A minibinder against a plant serine aminopeptidase S33 domain

The surface this binder covers is built from helices and the loops beside them. One target helix offers a long, mostly hydrophobic face with acidic side chains along it, while a neighboring helix and loop add a second patch of aliphatic residues. The target is a serine aminopeptidase S33 domain-containing protein from flowering plants (Mesangiospermae), and the sequence may represent just one domain.

Target: MNYANIVDIAFKEPAVRQQVRSNPYCYKGRLRLKTGNELLRVSIDIEKRLNEVSLPFIVLHGGDDKVTDKNVSEQLYNVASSTDKTFKLYPGMWHALLHGEPSSNIEIVFSDIIGWLEERVSLGNSRLEREQKQQNDDSNLKMKEKEEQKQQNDDSNLKMKEKEEQTIS

Starting binder: NDDDGRSLEELSEDFMRSFTEALKNNASVNEFYNIALDFLRKVRAKDDPDEGDAVSFALHIMALFMLIYLSRQ

Predicted structure:
């Protein structure tokens, strides 16, 4: 499929199609050439290893996308081993969810992405708080061991000062 | 805002720099999500007609490099 055909089926809004056609660097100029070659190589490798995708992820697909088959996105979702995976299918939307749709649709997609990220950032912060609590409990155990040393082991306390550079929270 | 004054290009470059450094340092997934969230918020605040292109590019880069990162775990 050539570039002109892709523009006609990827970008829903006619004004955006005209912008892309009149400035061929508008879309392509944001993808660096070296990065493009690495993306192709990695894509080939990943297609063989979809079941190893274990990270939290979100996949977004337009229900009327004529450029990319939504079954590819469903395959990633179904095969990935991640226990935190989200698939969003947008009825009536096309390929370019963030810049080829009407403004109200673009807002929906941005809001879904930001909300998904905000939830994961919040969950990660809660985990860090629990880990800090565990470290504090371990420090209390060290204080009990200090009493067994009977004392003035100033050098051990000085070693703990190096750890205090990270502390504070 | 306003006060920041950074262009969309400068924001995209800062995103790539932060993301690349996080990859080199084997940062946690939470850090990558923080980098993406910070970028998205800053880009949306500029209300630039090119925001969708910039965000699409950055998110595609992030998704592929996160998959590479996973395959090395």
């Amino acid at each position: 499929m050539n570039y002109a055909n892709i523009v006609d089926i990827a970008f829903k809004e006619p004004a955006v199609r005209q912008q892309v056609r009149s400035n061929p660097y508008c879309y392509k100029g944001r993808l660096r050439l070296k990065t493009g070659n690495e993306l192709l190589r990695v894509s080939i490798d990943i297609e063989k290893r979809l079941n190893e995708v274990s990270l939290p992820f979100i996949v977004l697909h337009g229900g009327d996308d004529k450029v990319t088959d939504k079954n590819v996105s469903e395959q990633l979702y179904n095969v990935a081993s991640s226990t935190d995976k989200t698939f969003k299918l947008y009825p009536g939307m096309w390929h370019a969810l963030l810049h080829g749709e009407p403004s109200s649709n673009i807002e929906i997609v941005f809001s879904d992405i930001i909300g998904w990220l905000e939830e994961r950032v919040s969950l990660g912060n809660s985990r860090l708080e629990r880990e800090q609590k565990q470290q504090n409990d371990d420090s209390n155990l060290k204080m009990k061991e200090k009493e067994e040393q009977k004392q003035q082991n100033d050098d051990s306390n000085l070693k703990m000062k190096e750890k205090e550079e990270q502390t504070i929270s | 805002n306003d006060d920041d004054g950074r262009s969309l290009e400068e924001l995209s470059e800062d995103f790539m720099r932060s993301f690349t450094e996080a990859l080199k340092n084997n940062a946690s997934v939470n850090e990558f999500y923080n980098i993406a969230l910070d970028f998205l918020r800053k880009v949306r605040a500029k209300d630039d007609p090119d925001e969708g292109d910039a965000v699409s590019f950055a998110l595609h880069i992030m998704a592929l490099f996160m998959l590479i990162y996973l395959s090395r775990q």

The 73-residue binder makes its contacts mainly through its second and third helices. Helix 2 lies along target residues F110, I114, L117 and V121, with salt bridges to E107 and E118. Helix 3 reaches across to the target's V42, I46, V53 and L55.

Nothing here is measured: the structures are predicted, and the effect of each mutation is inferred from how a model rates the interface. Every candidate is made from the best design so far and compared with it. Mutations are always in the binder, and the residues they contact belong to the target.

The first candidate carries A63S, at a helix 3 alanine with no consistent target contact. It scores above the starting design and becomes the best design so far. The serine makes no lasting contact either, though binder R44 now also lies against target I114. Any benefit is presumably indirect.

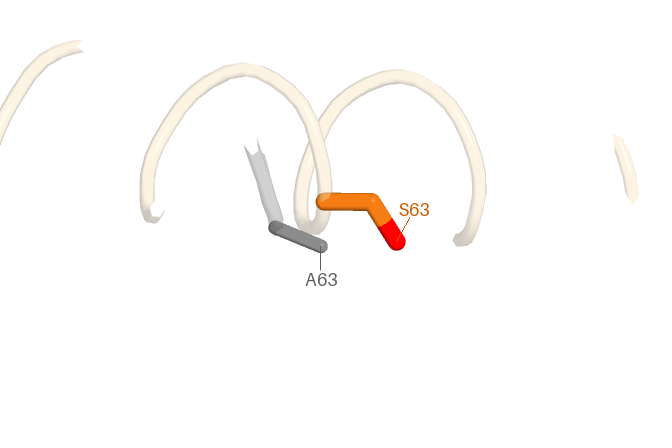
A63S, with no target residue near enough to draw; close-ups show the old side chain in gray, the new in orange and target residues in blue. Only one of the repeated predictions is pictured each time, with dashes for its possible hydrogen bonds; the text follows the consensus of the predictions, so the two can differ.

Next comes R44Y. This helix 2 arginine forms a salt bridge with E107, hydrogen bonds to S111 and rests against F110 and I114. The calculation strongly disfavors the change, and it is dropped. The model can no longer place the binder with confidence. Tyrosine has neither the charge nor the flexibility of arginine, which probably needs both to cross the hydrophobic residues and reach the glutamate.

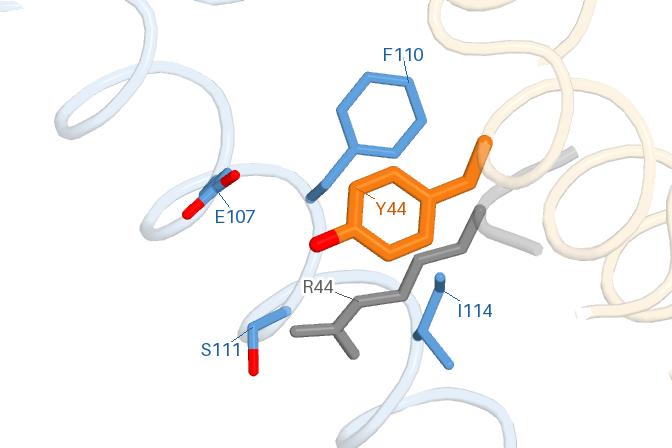
R44Y beside target E107, F110, S111 and I114.

R44V changes the same arginine, together with F65V at a helix 3 phenylalanine that only grazes L55. Predicted binding is greatly reduced, and neither is kept. The binder repositions, with V44 touching only F110 and V65 making no regular contact. The lost salt bridge is a plausible cause, though the smaller side chain at 65 may contribute.

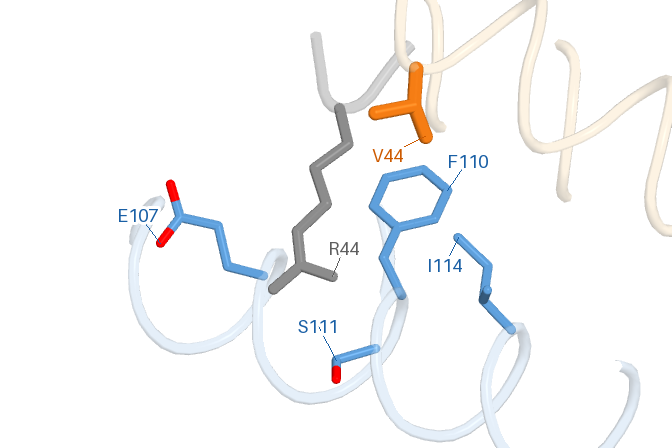
R44V with target E107, F110, S111 and I114.

E51T and L67E both fall in helix 3, where E51 leans on F110 and L67 sits against V42 and I46. The pair scores far below the best design so far and is set aside. In an altered pose, T51 hardly reaches F110, and E67 lies along V53, S54 and L55, hydrogen bonding to S54 and the loop backbone. Binder L37 also loses V121. The new hydrogen bonds may be poor compensation for taking a leucine off a hydrophobic patch.

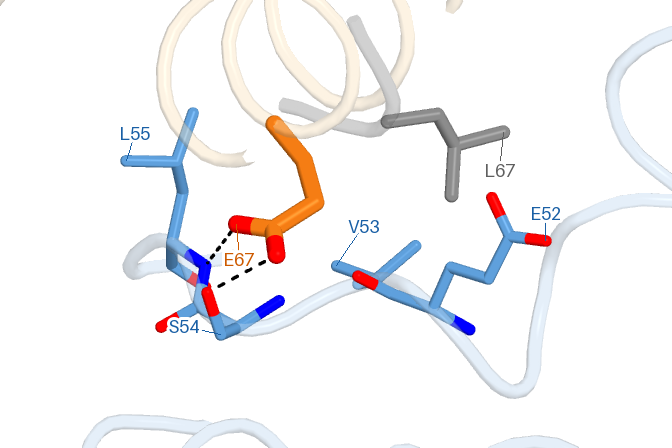
L67E near target E52, V53, S54 and L55, with the old binder overlaid on the new pose.

Y33I replaces a helix 2 tyrosine that nestles among P56, W116 and L117 and hydrogen bonds to the P56 backbone. The modelled interaction gets much weaker, so the tyrosine stays. No reliable pose emerges. A short, branched isoleucine probably cannot fill the space that a flat ring occupies between the target's loop and helix.

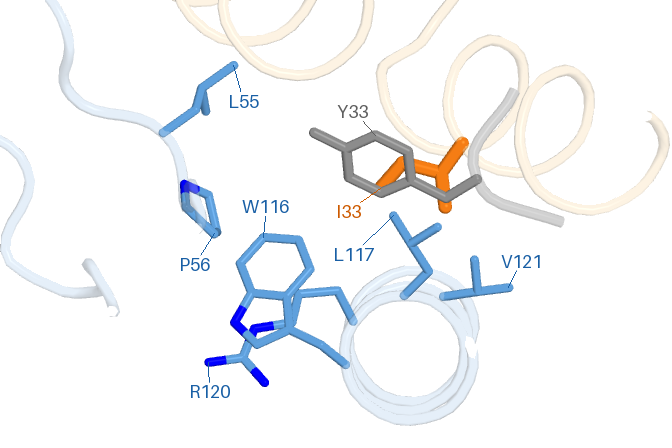
Y33I among target L55, P56, W116, L117, R120 and V121.

The next candidate combines E9Y in helix 1 with F57L in helix 3. Neither original residue holds a contact in the best design so far. Predicted binding is essentially unchanged, and the pair is not adopted. Y9 finds target Y25 and L57 stays clear of the target, while the binder moves enough that its L40, E51 and V55 all leave F110. The gain and the losses may roughly cancel.

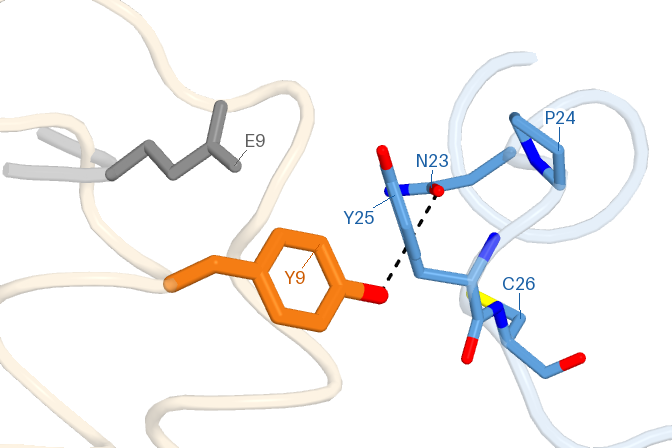
E9Y next to target N23, P24, Y25 and C26.

L8V alters a helix 1 leucine with no regular target contact, and V29I alters a helix 2 valine that rests on L55. Together they are heavily disfavored by the calculation and are discarded. V8 stays away from the target, I29 only skims L55, and in the changed pose binder Y33 no longer lies against P56. Extra bulk at 29 could displace this end of the helix, but L8V might also disturb the binder's own fold.

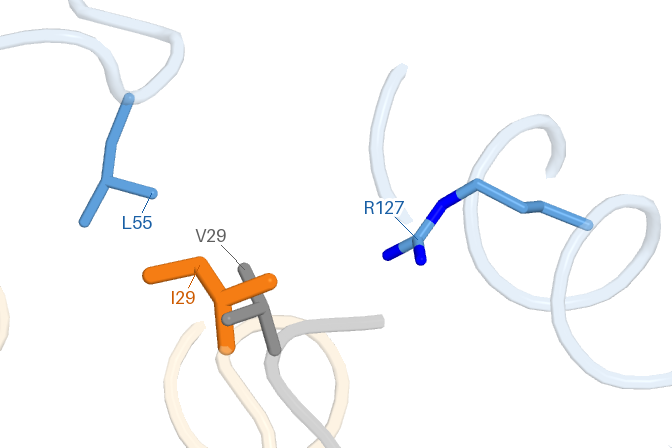
V29I with target L55 and R127.

E13I changes a helix 1 glutamate that just brushes Y27. It scores far below the best design so far and goes no further. The model finds no dependable placement for the binder, and losing so faint a contact does not explain that.

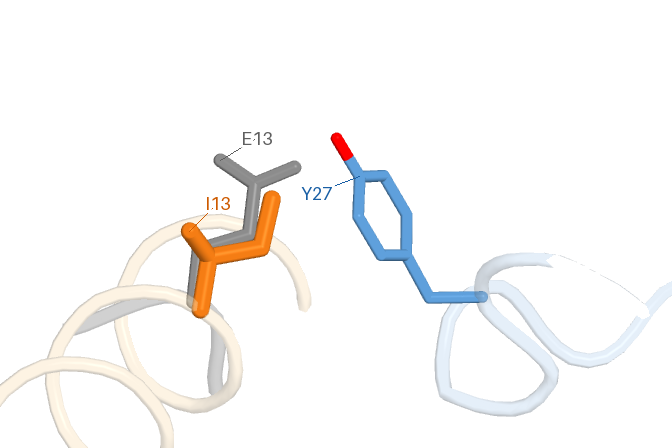
E13I near target Y27, with the variant overlaid on the earlier design's pose.

L37E comes paired with D50N. L37 sits in the middle of helix 2, surrounded by I114, L117, E118 and V121, while D50, in a binder loop, hydrogen bonds to Q19. Predicted binding falls sharply, so both are left behind. The binder's position becomes uncertain. Asparagine can still hydrogen bond, which makes L37E the likelier cause: it puts a negative charge on a greasy surface, right beside the target's E118.

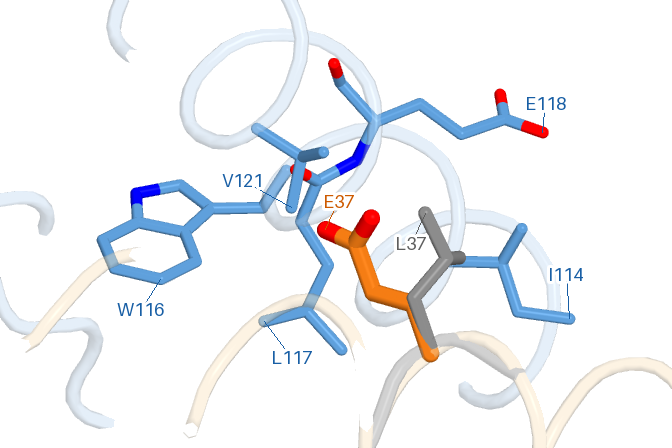
L37E among target I114, W116, L117, E118 and V121, with the variant overlaid on the earlier design's pose.

E51L revisits the glutamate that leans on F110. The candidate scores about level with the best design so far, which stays in place. L51 makes no consistent target contact, so the original one seems to matter little. That also points toward L67E as the costlier half of the earlier pair, although threonine at 51 is never tested alone.

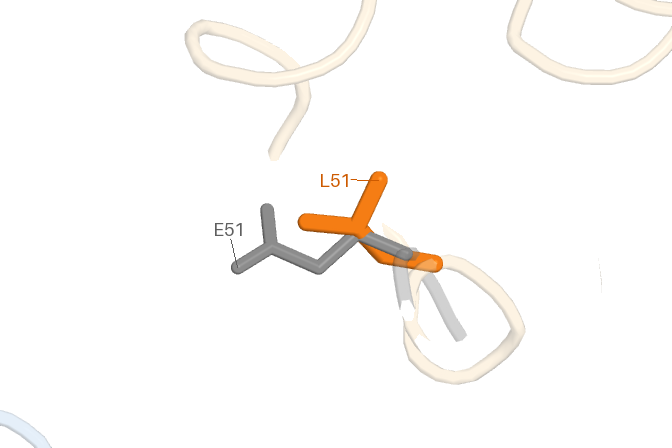
E51L, with the old binder overlaid on the new pose and no target residue near enough to draw.

L8I and R44L change the helix 1 leucine that stays off the target and the arginine that bridges to E107. The modelled interaction weakens greatly, and neither is retained. The model cannot settle on a pose. Leucine could suit F110 and I114, but it offers nothing to E107 or S111, which fits the earlier results at 44. A contribution from L8I cannot be excluded.

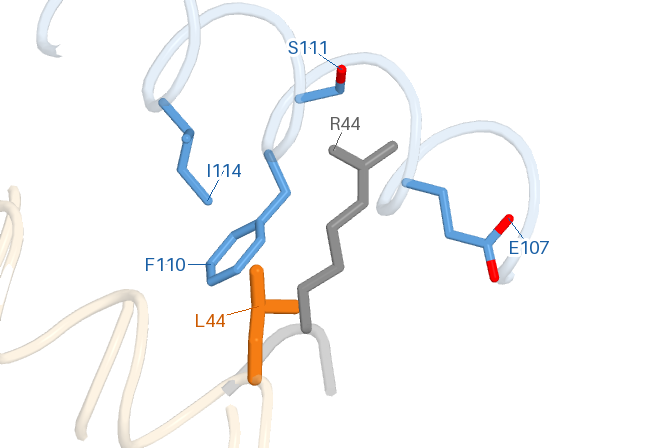
R44L beside target E107, F110, S111 and I114.

L37P acts on the leucine held among I114, L117, E118 and V121. It is strongly disfavored and is dropped. There is no trustworthy pose to inspect, but proline lacks a backbone NH and tends to kink a helix. Like glutamate, it also removes the leucine's broad hydrophobic contact.

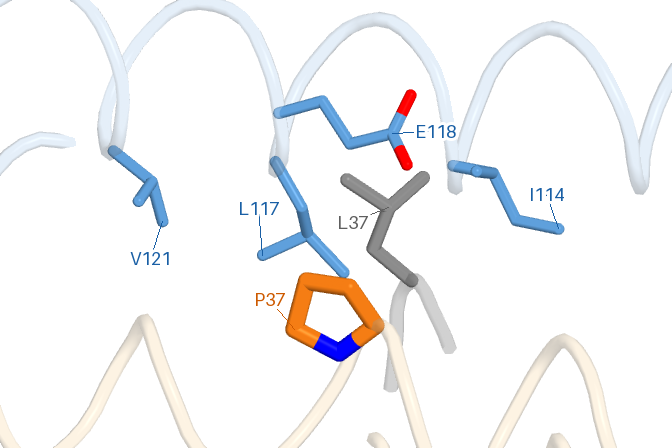
L37P with target I114, L117, E118 and V121.

E9S, at the helix 1 glutamate with no lasting contact, is combined with R44V, at the arginine that pairs with E107. This candidate scores far below the best design so far and is not kept. S9 grazes Y25, and binder E51 and V55 come off F110 as the binder moves. V44 touches both F110 and I114, suggesting that hydrophobic contact alone is not enough here. Every replacement of R44 tried removes its charge, and every candidate carrying one fares badly.

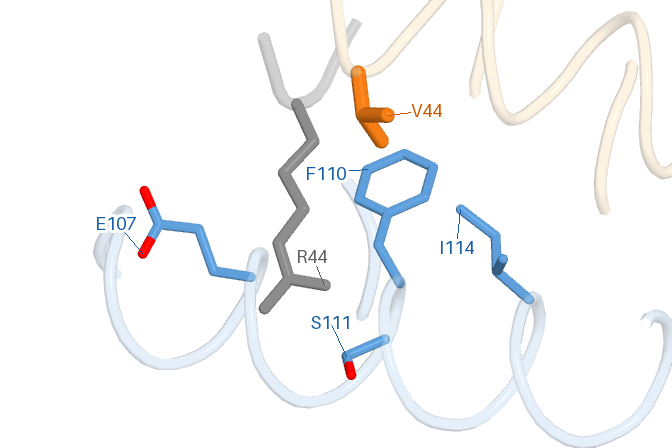
R44V, here accompanied by E9S, with target E107, F110, S111 and I114.

Y33F and F57R come next. Y33 lies among P56, W116 and L117 and hydrogen bonds to the P56 backbone, while F57 has no regular target contact. Predicted binding is improved, and both mutations enter the best design so far. F33 keeps the ring's neighbors and adds R120, while R57 brushes C26. As the binder resettles, its V29 gains P56 and its R44 gives up S111 and I114. The gain cannot be assigned to either mutation, but the tyrosine hydroxyl appears dispensable when the ring remains.

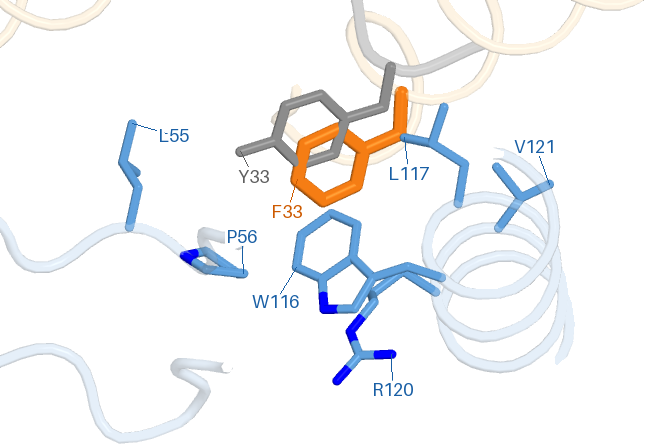
Y33F among target L55, P56, W116, L117, R120 and V121.

F33L replaces that ring, with its contacts to P56, W116, L117 and R120, and G52A changes a helix 3 glycine lying faintly against L98, H99 and F110. The modelled interaction gets far weaker, so both are discarded. The model is unsure where the binder sits. Leucine, like isoleucine before it, may be a poor substitute for an aromatic ring, and a methyl group at 52 could also crowd a close approach.

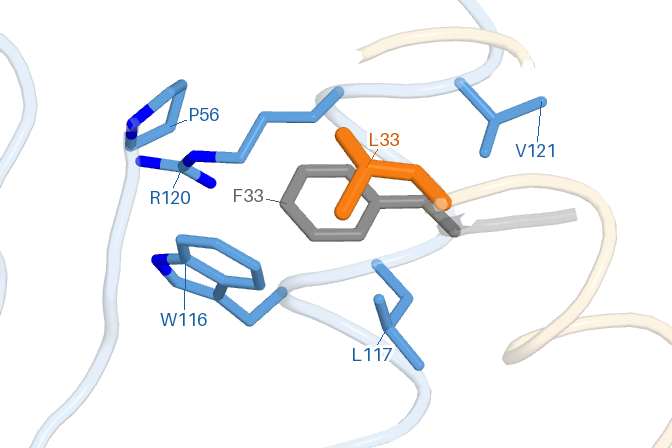
F33L with target P56, W116, L117, R120 and V121.

R57F restores phenylalanine where arginine skims C26, and L67I changes the leucine now lying against I46 and V53. The pair scores below the best design so far and is not carried forward. F57 meets L31, and I67 touches V42 and I46. Binder R44 regains S111 and I114, while V29 loses P56. The contacts give no clear reason for the decline, which could come from either mutation.

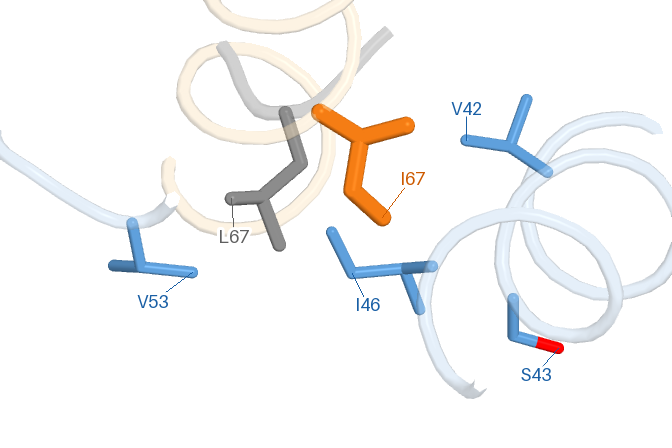
L67I among target V42, S43, I46 and V53.

D53L and L64I are both in helix 3, where D53 makes only glancing contact with C26 and H99, and L64 rests on L39. The calculation favors this candidate, making it the new best design so far. L53 lies against Y27 and H99, while I64 has no consistent target contact. A leucine plausibly suits those two rings better than a charged aspartate, though the two mutations are not tested separately.

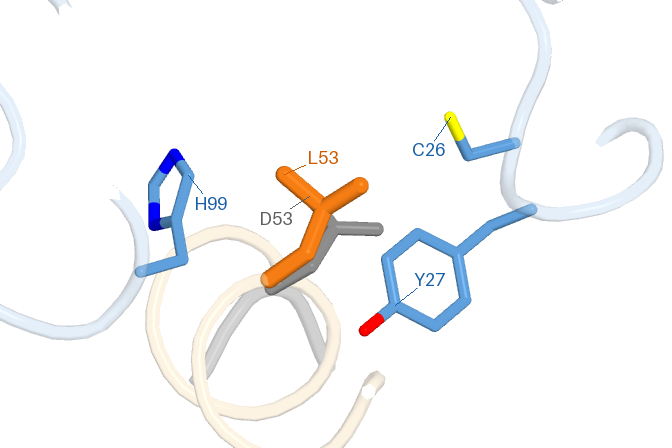
D53L beside target C26, Y27 and H99.

V29L and A36L enlarge two helix 2 side chains, which touch P56 and L117 respectively. Predicted binding drops steeply, and neither is kept. Each leucine holds the same partner, but the binder sits differently, with its R44 again reaching S111 and I114. The larger side chains may prop the helix out of a snug fit, in keeping with the earlier candidate carrying V29I.

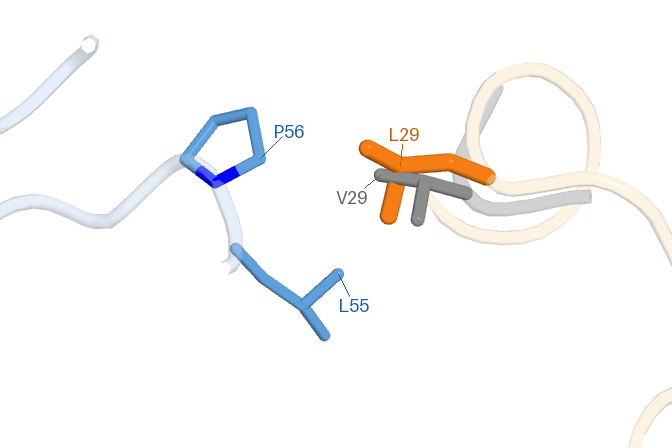
V29L near target L55 and P56.

The best design overall is the one that gains D53L and L64I, on top of A63S, Y33F and F57R. It scores far above the starting design, and its interface is predicted with confidence.

Final binder: NDDDGRSLEELSEDFMRSFTEALKNNASVNEFFNIALDFLRKVRAKDDPDEGLAVSRALHIMSIFMLIYLSRQ

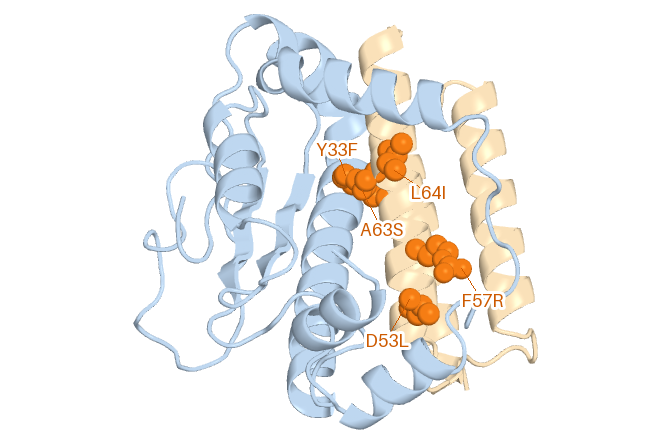
The final complex, with the target in pale blue, the binder in pale orange and side chains that differ from the start as orange spheres.

Against this target, the predictions favor an interface carried by binder helix 2. Position 33 suits an aromatic ring against target P56, W116 and L117, and position 37 suits a leucine against L117 and V121. Position 44 favors an arginine that crosses F110 to pair with E107. Binder L40 and the salt bridge from R41 to target E118 support this face, though neither is varied. On helix 3, the favored design has leucine at 53 against target Y27 and H99, and leucine at 67 against I46 and V53. Position 51 appears more tolerant.

The calculations argue against proline at 37, uncharged replacements at 44 and isoleucine at 33 or 13. More tentatively, since the evidence comes from paired mutations, they also disfavor leucine at 33, a negative charge at 37 or 67, and extra bulk at 29, 36 or 52.